The binder covered a surface made of two parts: a helical stretch rich in acidic side chains, and a neighboring group of loops bearing both hydrophobic and polar ones. That surface belonged to the ascorbate-specific PTS system EIIA component of an unclassified Treponema, or possibly one domain of it.

Target sequence: MEFIEYLLDNKAIEAGISVKDWKEAIREGGKLLLKQEVCNSNYIESIIKSCEENGPYFVIGEGIAMPHTRPEKGALGNGFALVTLNPPVFFDDPDNDPIDILIFMAAKNSSEHVEDLMCQIGDFCDDEDKLNSLRSLKTTEDVVAYFKTIKQ

The starting point was a helical minibinder of 90 residues: MSKTSRLLKFIFNMFLRQANRPDKNKIVLFAWIEILLALSVRLSKSSDPKDQKLAKFAYEFAEKAKIRLEKGEKNPYDPEEADEILKLFQ

The two are predicted to dock like this:
């Protein structure tokens, strides 16, 4: 599966949303994964618990986080979700806060699936032009329209 | 870069971010180290000499970091070694 195409096909994008804190951000984006049935609610709550216990291990760049946890915590399939925040929120990572882009993943319990999804997210985030464009977009409709212009 | 080397780059940067936190967590760092070791081994099987060099340097880096963490060292890696590896991704 291809990252952008997956997001479009599964309506897994929610952009420009306002939340109170990082936990609300995780729960709101987690609803998109739950809707796809690629994880259960324990998976989403386990992301929060792991961040509380271990710190923000899923921050992957300036303003960008990849909320995930171990698949055995409740991943049921392979999937992505994209959330952008306005205003951005703090995840207690001073070098990368505040976070305005959240890219969720759930992967089947095998290293091959986990690695494939992480690689796709990493490839997307390594494209500075796409990130700059995404950050300029205010609504889900705008992000969907943009992604339709750049898919494949 | 190959898919394996791009993933190695991603995981390497995740390790560095976590290792540079003042409140770094050994459990998180060991988890990233194990992934680095596994990806380095996979990459060492590539026929591309650039991949083989990257795999060697990344494996040695991760193994040293693991030993440093096991010994309780505050700084699990040498910044100059990290910079050398980051250049190999370019």
């Amino acid at each position: 599966m291809e990252f952008i195409e997956y997001l479009l096909d599964n309506k897994a994008i929610e952009a420009g949303i306002s939340v109170k804190d990082w936990k609300e951000a995780i729960r709101e984006g987690g609803k998109l994964l739950l809707k796809q049935e690629v994880c259960n609610s324990n998976y989403i709550e386990s992301i929060i618990k792991s961040c509380e216990e271990n710190g923000p291990y899923f921050v992957i760049g300036e303003g960008i986080a990849m909320p995930h946890t171990r698949p055995e915590k409740g991943a049921l399939g392979n999937g992505f979700a994209l959330v952008t925040l306005n205003p951005p929120v703090f995840f207690d990572d001073p070098d990368n806060d505040p976070i305005d882009i959240l890219i969720f993943m759930a992967a089947k319990n095998s290293s091959e699936h986990v690695e494939d999804l992480m690689c796709q997210i990493g490839d997307f985030c390594d494209d500075e032009d796409k990130l700059n464009s995404l950050r300029s977009l205010k609504t889900t409709e705008d992000v969907v329209a943009y992604f339709k212009t750049i898919k494949q | 870069m190959s898919k394996t080397s791009r993933l190695l780059k991603f995981i390497f940067n995740m390790f560095l971010r976590q290792a540079n936190r003042p409140d770094k967590n050994k459990i998180v760092l060991f988890a990233w180290i194990e992934i680095l070791l596994a990806l380095s081994v996979r990459l060492s099987k590539s026929s591309d000499p650039k991949d083989q060099k990257l795999a060697k340097f990344a494996y040695e880096f991760a193994e040293k970091a693991k030993i440093r963490l096991e010994k309780g060292e505050k700084n699990p890696y040498d910044p100059e070694e990290a910079d050398e590896i980051l250049k190999l991704f370019q």

Nothing here was measured; every structure and every effect on binding was a prediction. Each design was made from the best design so far and compared with it. All mutations were in the binder.

## Design 1

As a result of Asn25→Ser + Lys74→Pro, predicted affinity was gained. In a binder loop, Ser25 hydrogen-bonded to and packed against the target's Asn54, just as asparagine had. Position 74, in another loop, made no lasting contact before or after. The contacts therefore did not explain the gain, but both mutations were carried forward.

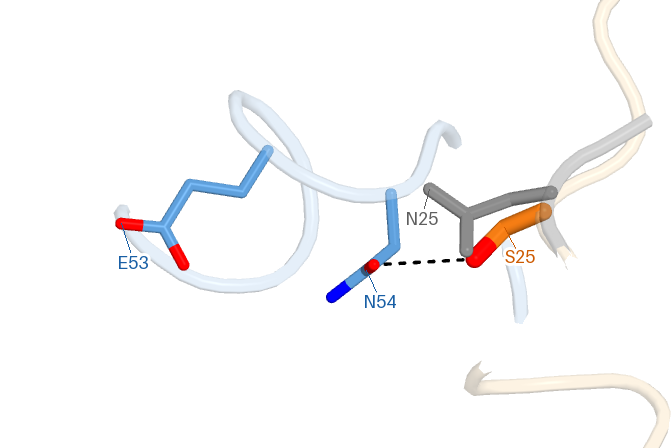
Asn25→Ser beside the target's Glu53 and Asn54, with the old side chain gray, the new one orange and target residues blue. Here and below, any dashes link polar atoms that lie close in one sampled model; the discussion ignores those that don't recur across predictions.

## Design 2

Binding after Leu7→Arg + Ile11→Gln + Leu39→Val was predicted to be far weaker. In the first helix, Leu7 had rested against the target's Glu115 and Cys119. Arginine kept Cys119 and formed a salt bridge with Asp116, while Gln11 only grazed the target and Val39, in the second helix, packed against Glu115. Meanwhile the binder's Lys3, Arg6 and Phe10 each lost a packing contact, which suggested that the first helix sat less snugly despite its new charge pair.

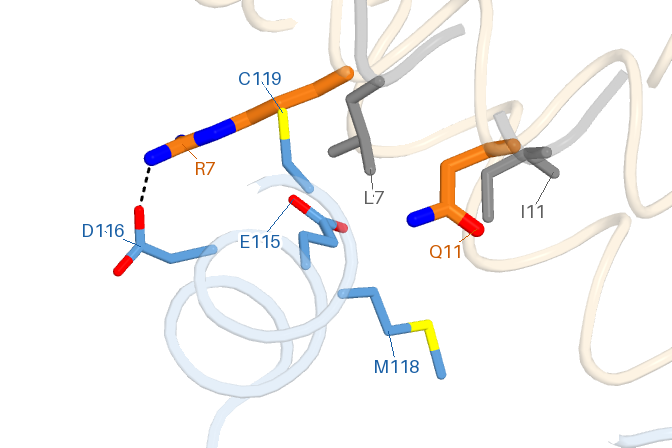
Leu7→Arg + Ile11→Gln near the target's Glu115, Asp116, Met118 and Cys119.

## Design 3

With Arg6→Leu + Phe10→Val, predicted affinity worsened sharply, and the binder could not be placed with confidence. Both residues lay in the first helix. Arg6 had formed a salt bridge with the target's Asp123, and Phe10 had nestled among Ile60, Met66, Met118 and Gly122. Losing the charge, shrinking the hydrophobic side chain, or both could have been responsible.

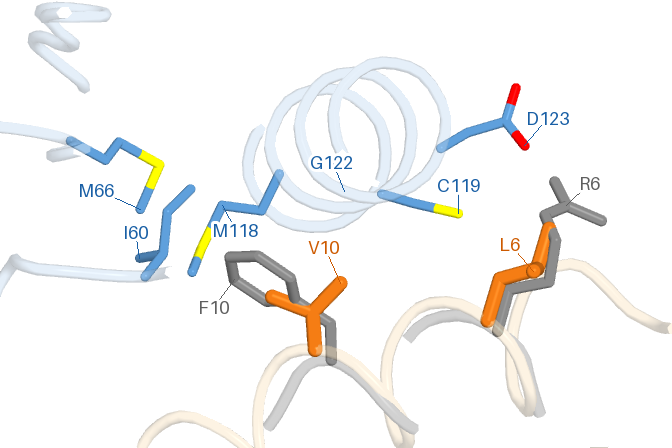
Arg6→Leu + Phe10→Val with the target's Ile60, Met66, Met118, Cys119, Gly122 and Asp123.

## Design 4

As a result of Arg6→Met alone, much predicted affinity was lost. Methionine is long and flexible like arginine, but uncharged, and it only brushed the target's Asp123, where arginine had both packed and formed a salt bridge. This pointed to the positive charge as a key part of that contact.

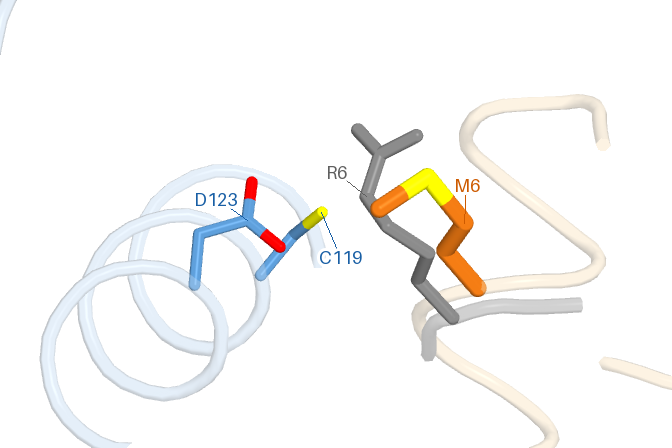
Arg6→Met near the target's Cys119 and Asp123.

## Design 5

Binding after Phe10→Met + Arg21→Lys + Ser25→Ala was far weaker in the model. Met10 still reached the target's Met66 and Met118, but not Ile60 or Gly122. In the binder's loop, Lys21 kept the salt bridge to the target's Asp93 but gave up arginine's packing on Pro56 and its hydrogen bond to the Asp92 backbone. Ala25, lacking a hydroxyl, lost its hydrogen bond to Asn54. Each seemingly mild substitution shed something, so none could be singled out.

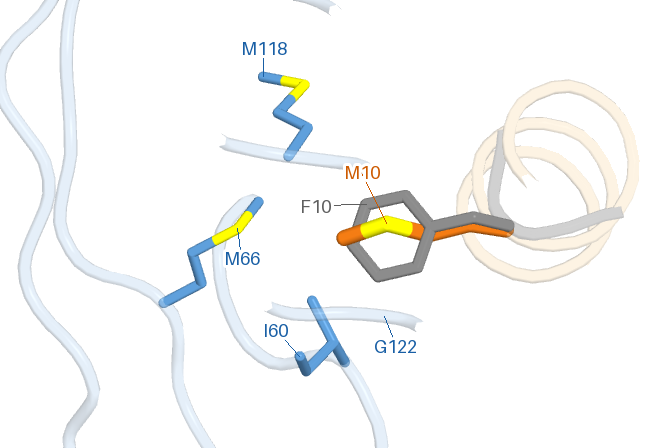
Phe10→Met among the target's Ile60, Met66, Met118 and Gly122.

## Design 6

With Leu7→Val + Phe10→Tyr, predicted affinity worsened greatly. The shorter Val7 retained the target's Cys119 but lost Glu115. Tyr10 made hydrogen bonds to Asp126 and the Gly122 backbone, but no longer packed against Ile60, Met66 or Met118. The hydroxyl may have drawn the ring toward polar partners at the expense of hydrophobic burial, though the valine could also have contributed.

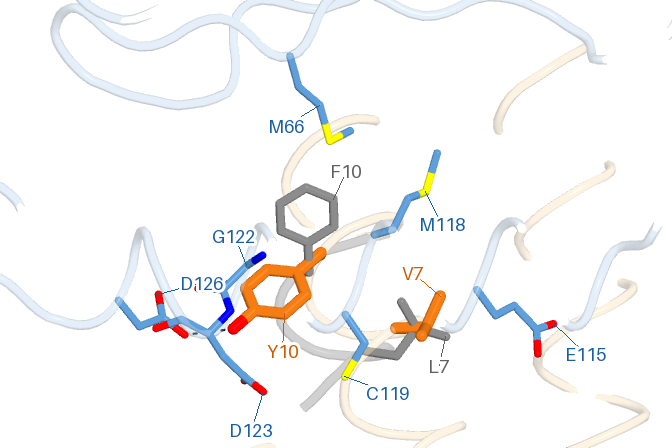
Leu7→Val + Phe10→Tyr with the target's Met66, Glu115, Met118, Cys119, Gly122 and Asp126.

## Design 7

As a result of Leu7→His + Arg21→His + Ser25→Phe, a great deal of predicted affinity was lost. His7 kept leucine's partners and added a hydrogen bond to the backbone of the target's Glu115. His21, however, traded all of arginine's contacts for packing on Pro94, and bulky Phe25 left Asn54 for Gly55 and Pro56. The binder shifted, and its Lys3 and Arg6 lost packing contacts, so the disturbance reached beyond the mutated sites.

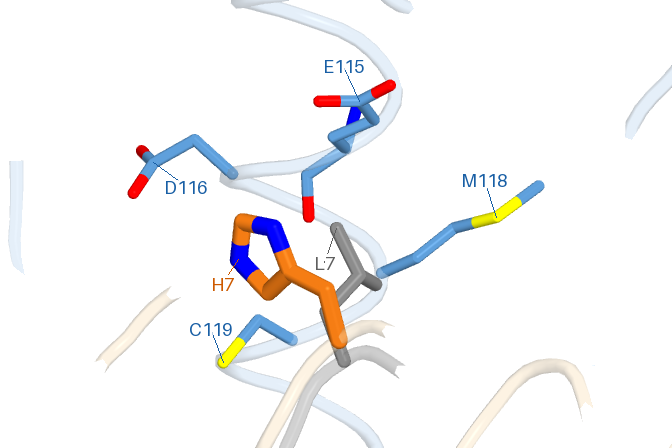
Leu7→His near the target's Glu115, Asp116, Met118 and Cys119.

## Design 8

Binding after Arg42→Trp was predicted to be far weaker, with no reliable placement of the binder. From the second helix, Arg42 had formed a salt bridge with the target's Glu115. Tryptophan could not supply that charge, and its rigid bulk may also have been hard to accommodate.

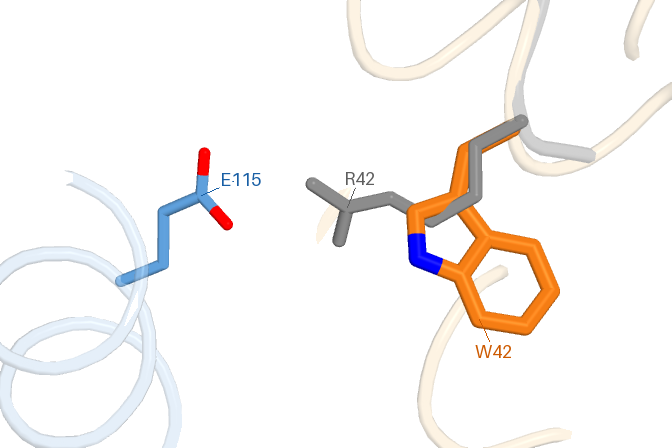
Arg42→Trp by the target's Glu115, with the variant laid onto the earlier design's pose.

## Design 9

With Arg6→Glu + Arg17→Thr, predicted affinity fell steeply, and the model again found no convincing arrangement. Glutamate put a negative charge where the binder had faced the target's Asp123. Farther along the first helix, Arg17 had packed on Ile60 and hydrogen-bonded to the backbone of Val59 and Ile60, a reach that threonine probably lacked. Since removing the Arg6 charge was already costly, the separate importance of Arg17 remained uncertain.

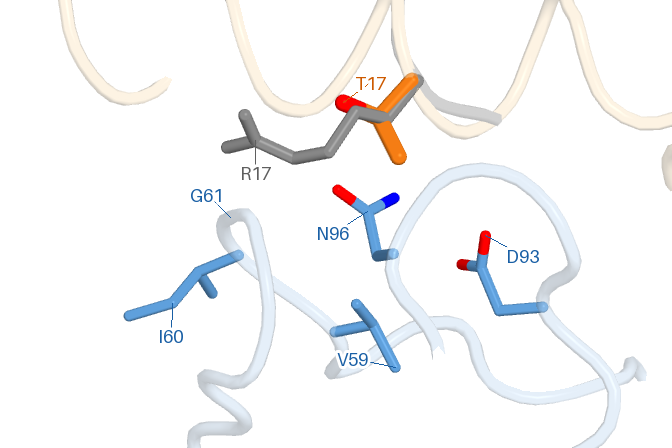
Arg17→Thr near the target's Val59, Ile60, Gly61, Asp93 and Asn96, with the variant laid onto the earlier design's pose.

## Design 10

As a result of Arg21→Ala, much predicted affinity was lost. Arginine had tied the binder's loop to the target's Pro56, Asp92 and Asp93 through packing, a backbone hydrogen bond and a salt bridge. Alanine kept none of these, and the binder adopted a different pose in which Ala21 lay against Tyr57. Arg21 thus appeared to help fix the binder's orientation.

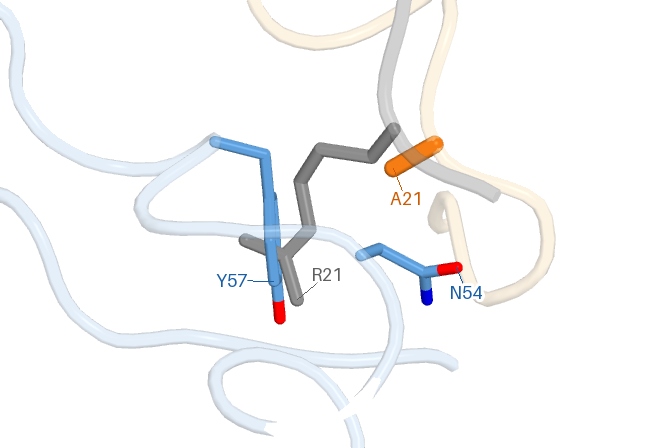
Arg21→Ala with the target's Asn54 and Tyr57, with the old binder laid onto the new pose.

## Design 11

Predicted binding after Lys3→Arg was about the same. Near the start of the first helix, either side chain formed a salt bridge with the target's Asp116 and packed against Cys119. The site seemed to accept either long, positive residue, and lysine stayed.

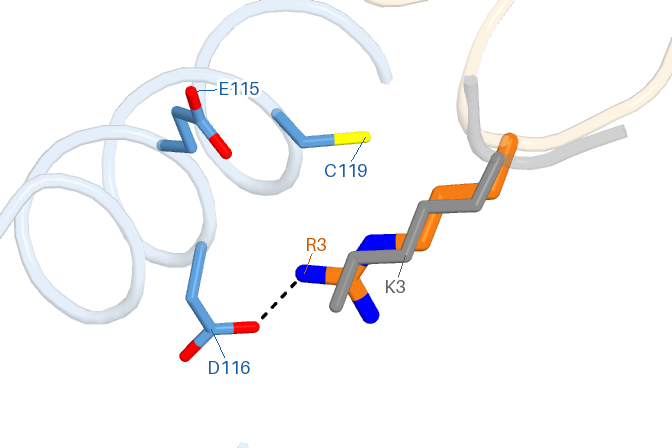
Lys3→Arg beside the target's Glu115, Asp116 and Cys119.

## Design 12

With Gln18→Val, predicted affinity was roughly maintained. In the best design so far, this first-helix glutamine only skimmed the target's Asn54 and Tyr57. Valine packed against Tyr57, and the binder's Arg21 gained a salt bridge with Asp92, but these additions brought no clear benefit and the mutation was not kept.

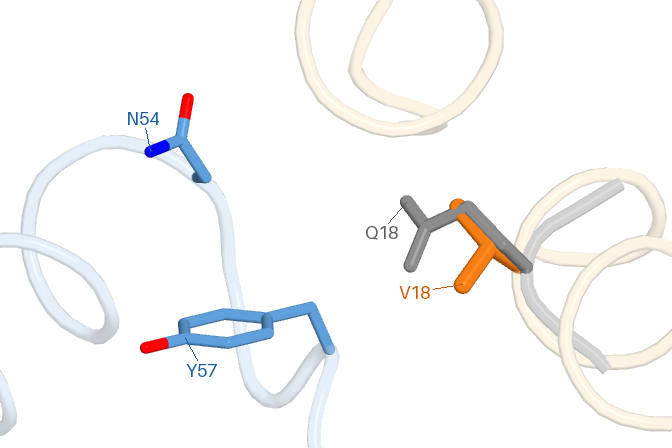
Gln18→Val near the target's Asn54 and Tyr57.

## Design 13

As a result of Lys9→Arg + Trp32→His, predicted affinity was neither clearly gained nor lost. Arg9 preserved the first helix's salt bridge to the target's Asp126. In the second helix, Trp32 had made only glancing contact with Tyr57 and His68, so histidine's lack of a steady partner probably cost little. Neither mutation was carried forward.

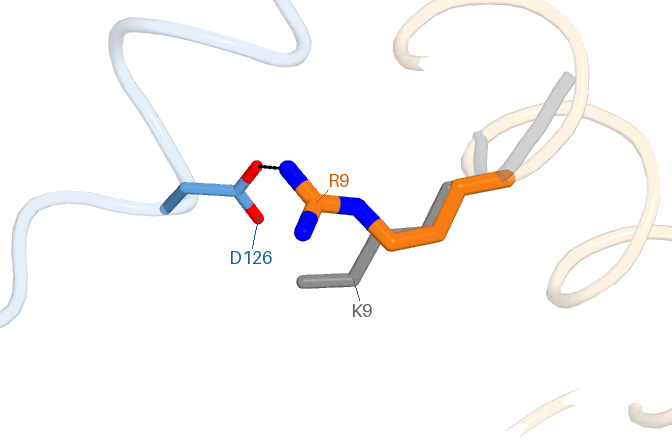
Lys9→Arg opposite the target's Asp126.

## Design 14

Binding after Ala38→Lys was predicted to be stronger. Alanine, in the second helix, had made no steady contact. Lysine was long enough to hydrogen-bond to the target's Ser111 and form a salt bridge with Glu115, already the partner of the binder's Arg42. Arg21 also gained a salt bridge with Asp92. The likely benefit was a complementary charge added without sacrificing an existing contact, and this became the best design so far.

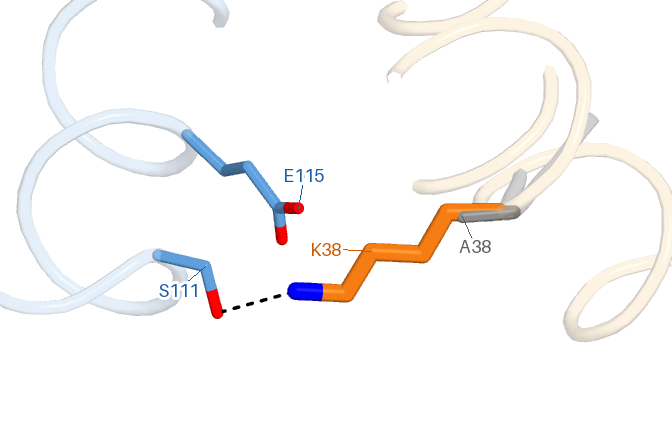
Ala38→Lys with the target's Ser111 and Glu115.

## Design 15

With Lys24→Pro + Ile27→Lys + Ala31→Glu, predicted affinity improved. Loop position 24 had no steady target contact either way, and position 27, in the second helix, remained at the fringe of the target's Asn54. Glu31, a turn farther along, made a new salt bridge with the target's Arg70, while the binder's Arg21 lost its bridge to Asp92. The new charge pair was the most visible explanation, though it was not tested alone. All three mutations were carried forward.

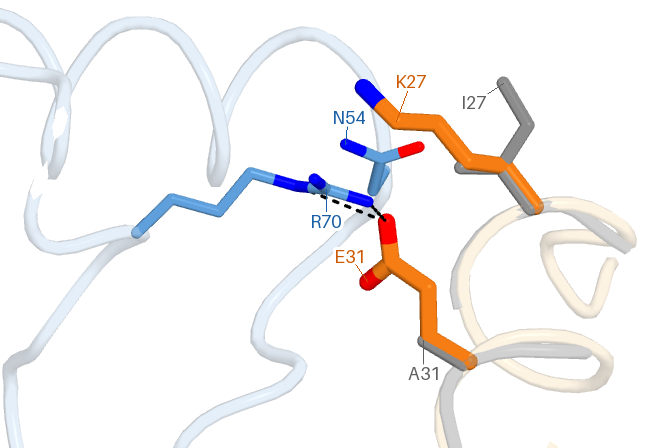
Ile27→Lys + Ala31→Glu near the target's Asn54 and Arg70.

## Design 16

As a result of Lys3→Ser + Glu31→Gln, predicted affinity was lost. Ser3 gave up the salt bridge to the target's Asp116 and scarcely reached Cys119. Gln31, similar to glutamate in size but neutral, only brushed Arg70. Two charge pairs vanished together, so their individual worth could not be separated.

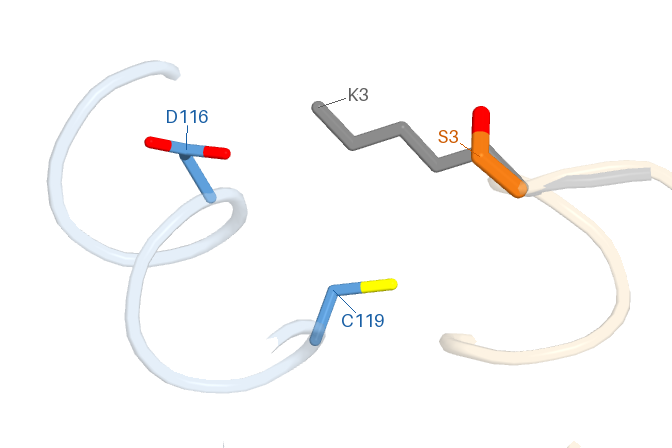
Lys3→Ser beside the target's Asp116 and Cys119.

## Design 17

Binding after Trp32→Tyr + Glu63→Met was predicted to be weaker. Tyr32 gained a hydrogen bond to the backbone of the target's Tyr57, while the binder's Met14 exchanged packing on Phe58 for packing on Met66. Position 63, in the third helix, had no steady target contact in either form. The contacts offered no clear reason for the decline.

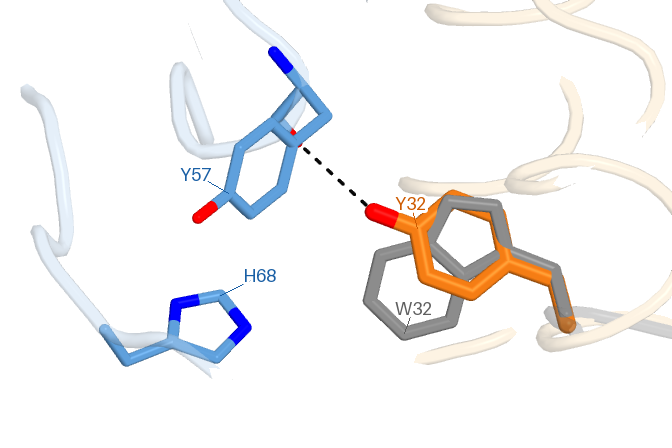
Trp32→Tyr near the target's Tyr57 and His68.

## What the predictions favored

The best overall was design 15, carrying Lys24→Pro + Asn25→Ser + Ile27→Lys + Ala31→Glu + Ala38→Lys + Lys74→Pro. Its interface was modelled with confidence, and its predicted binding was far stronger than that of the starting design.

Final sequence: MSKTSRLLKFIFNMFLRQANRPDPSKKVLFEWIEILLKLSVRLSKSSDPKDQKLAKFAYEFAEKAKIRLEKGEPNPYDPEEADEILKLFQ

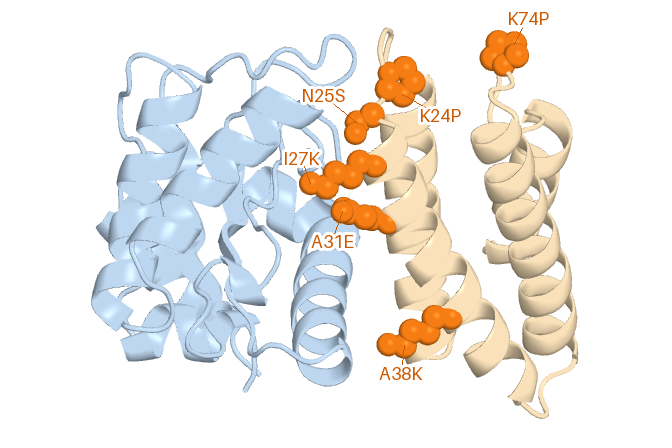
The final complex, with the target pale blue, the binder pale orange and side chains that differ from the start as orange spheres.

The predictions favored a hydrophobic center flanked by matched charges. At the center, the binder's Phe10 lay among the target's Ile60, Met66, Met118 and Gly122, supported by Leu7 on Glu115 and Cys119 and by Met14 on Phe58 and Ile60. Every design replacing Phe10 or Leu7 fared far worse, although always with other mutations present.

Along the target's acidic helical face, the predictions favored long, positive binder side chains: lysine or arginine at position 3 for Asp116, Arg6 for Asp123, and Lys38 and Arg42 for Glu115. The target's Arg70 was matched by the opposite charge, the binder's Glu31. Against the target's loops, Arg21 held Pro56 and the Asp92 backbone, Arg17 held Ile60, a small polar residue at position 25 met Asn54, and Val28 packed on Asn54 and Tyr57.

The clearest things to avoid were uncharged replacements for Arg6, Arg21 or Arg42, each sufficient alone for a large predicted loss. New hydrogen bonds or salt bridges did not rescue designs that gave up central packing. The predictions instead favored keeping those anchors and adding complementary charges from positions that had not yet reached the target.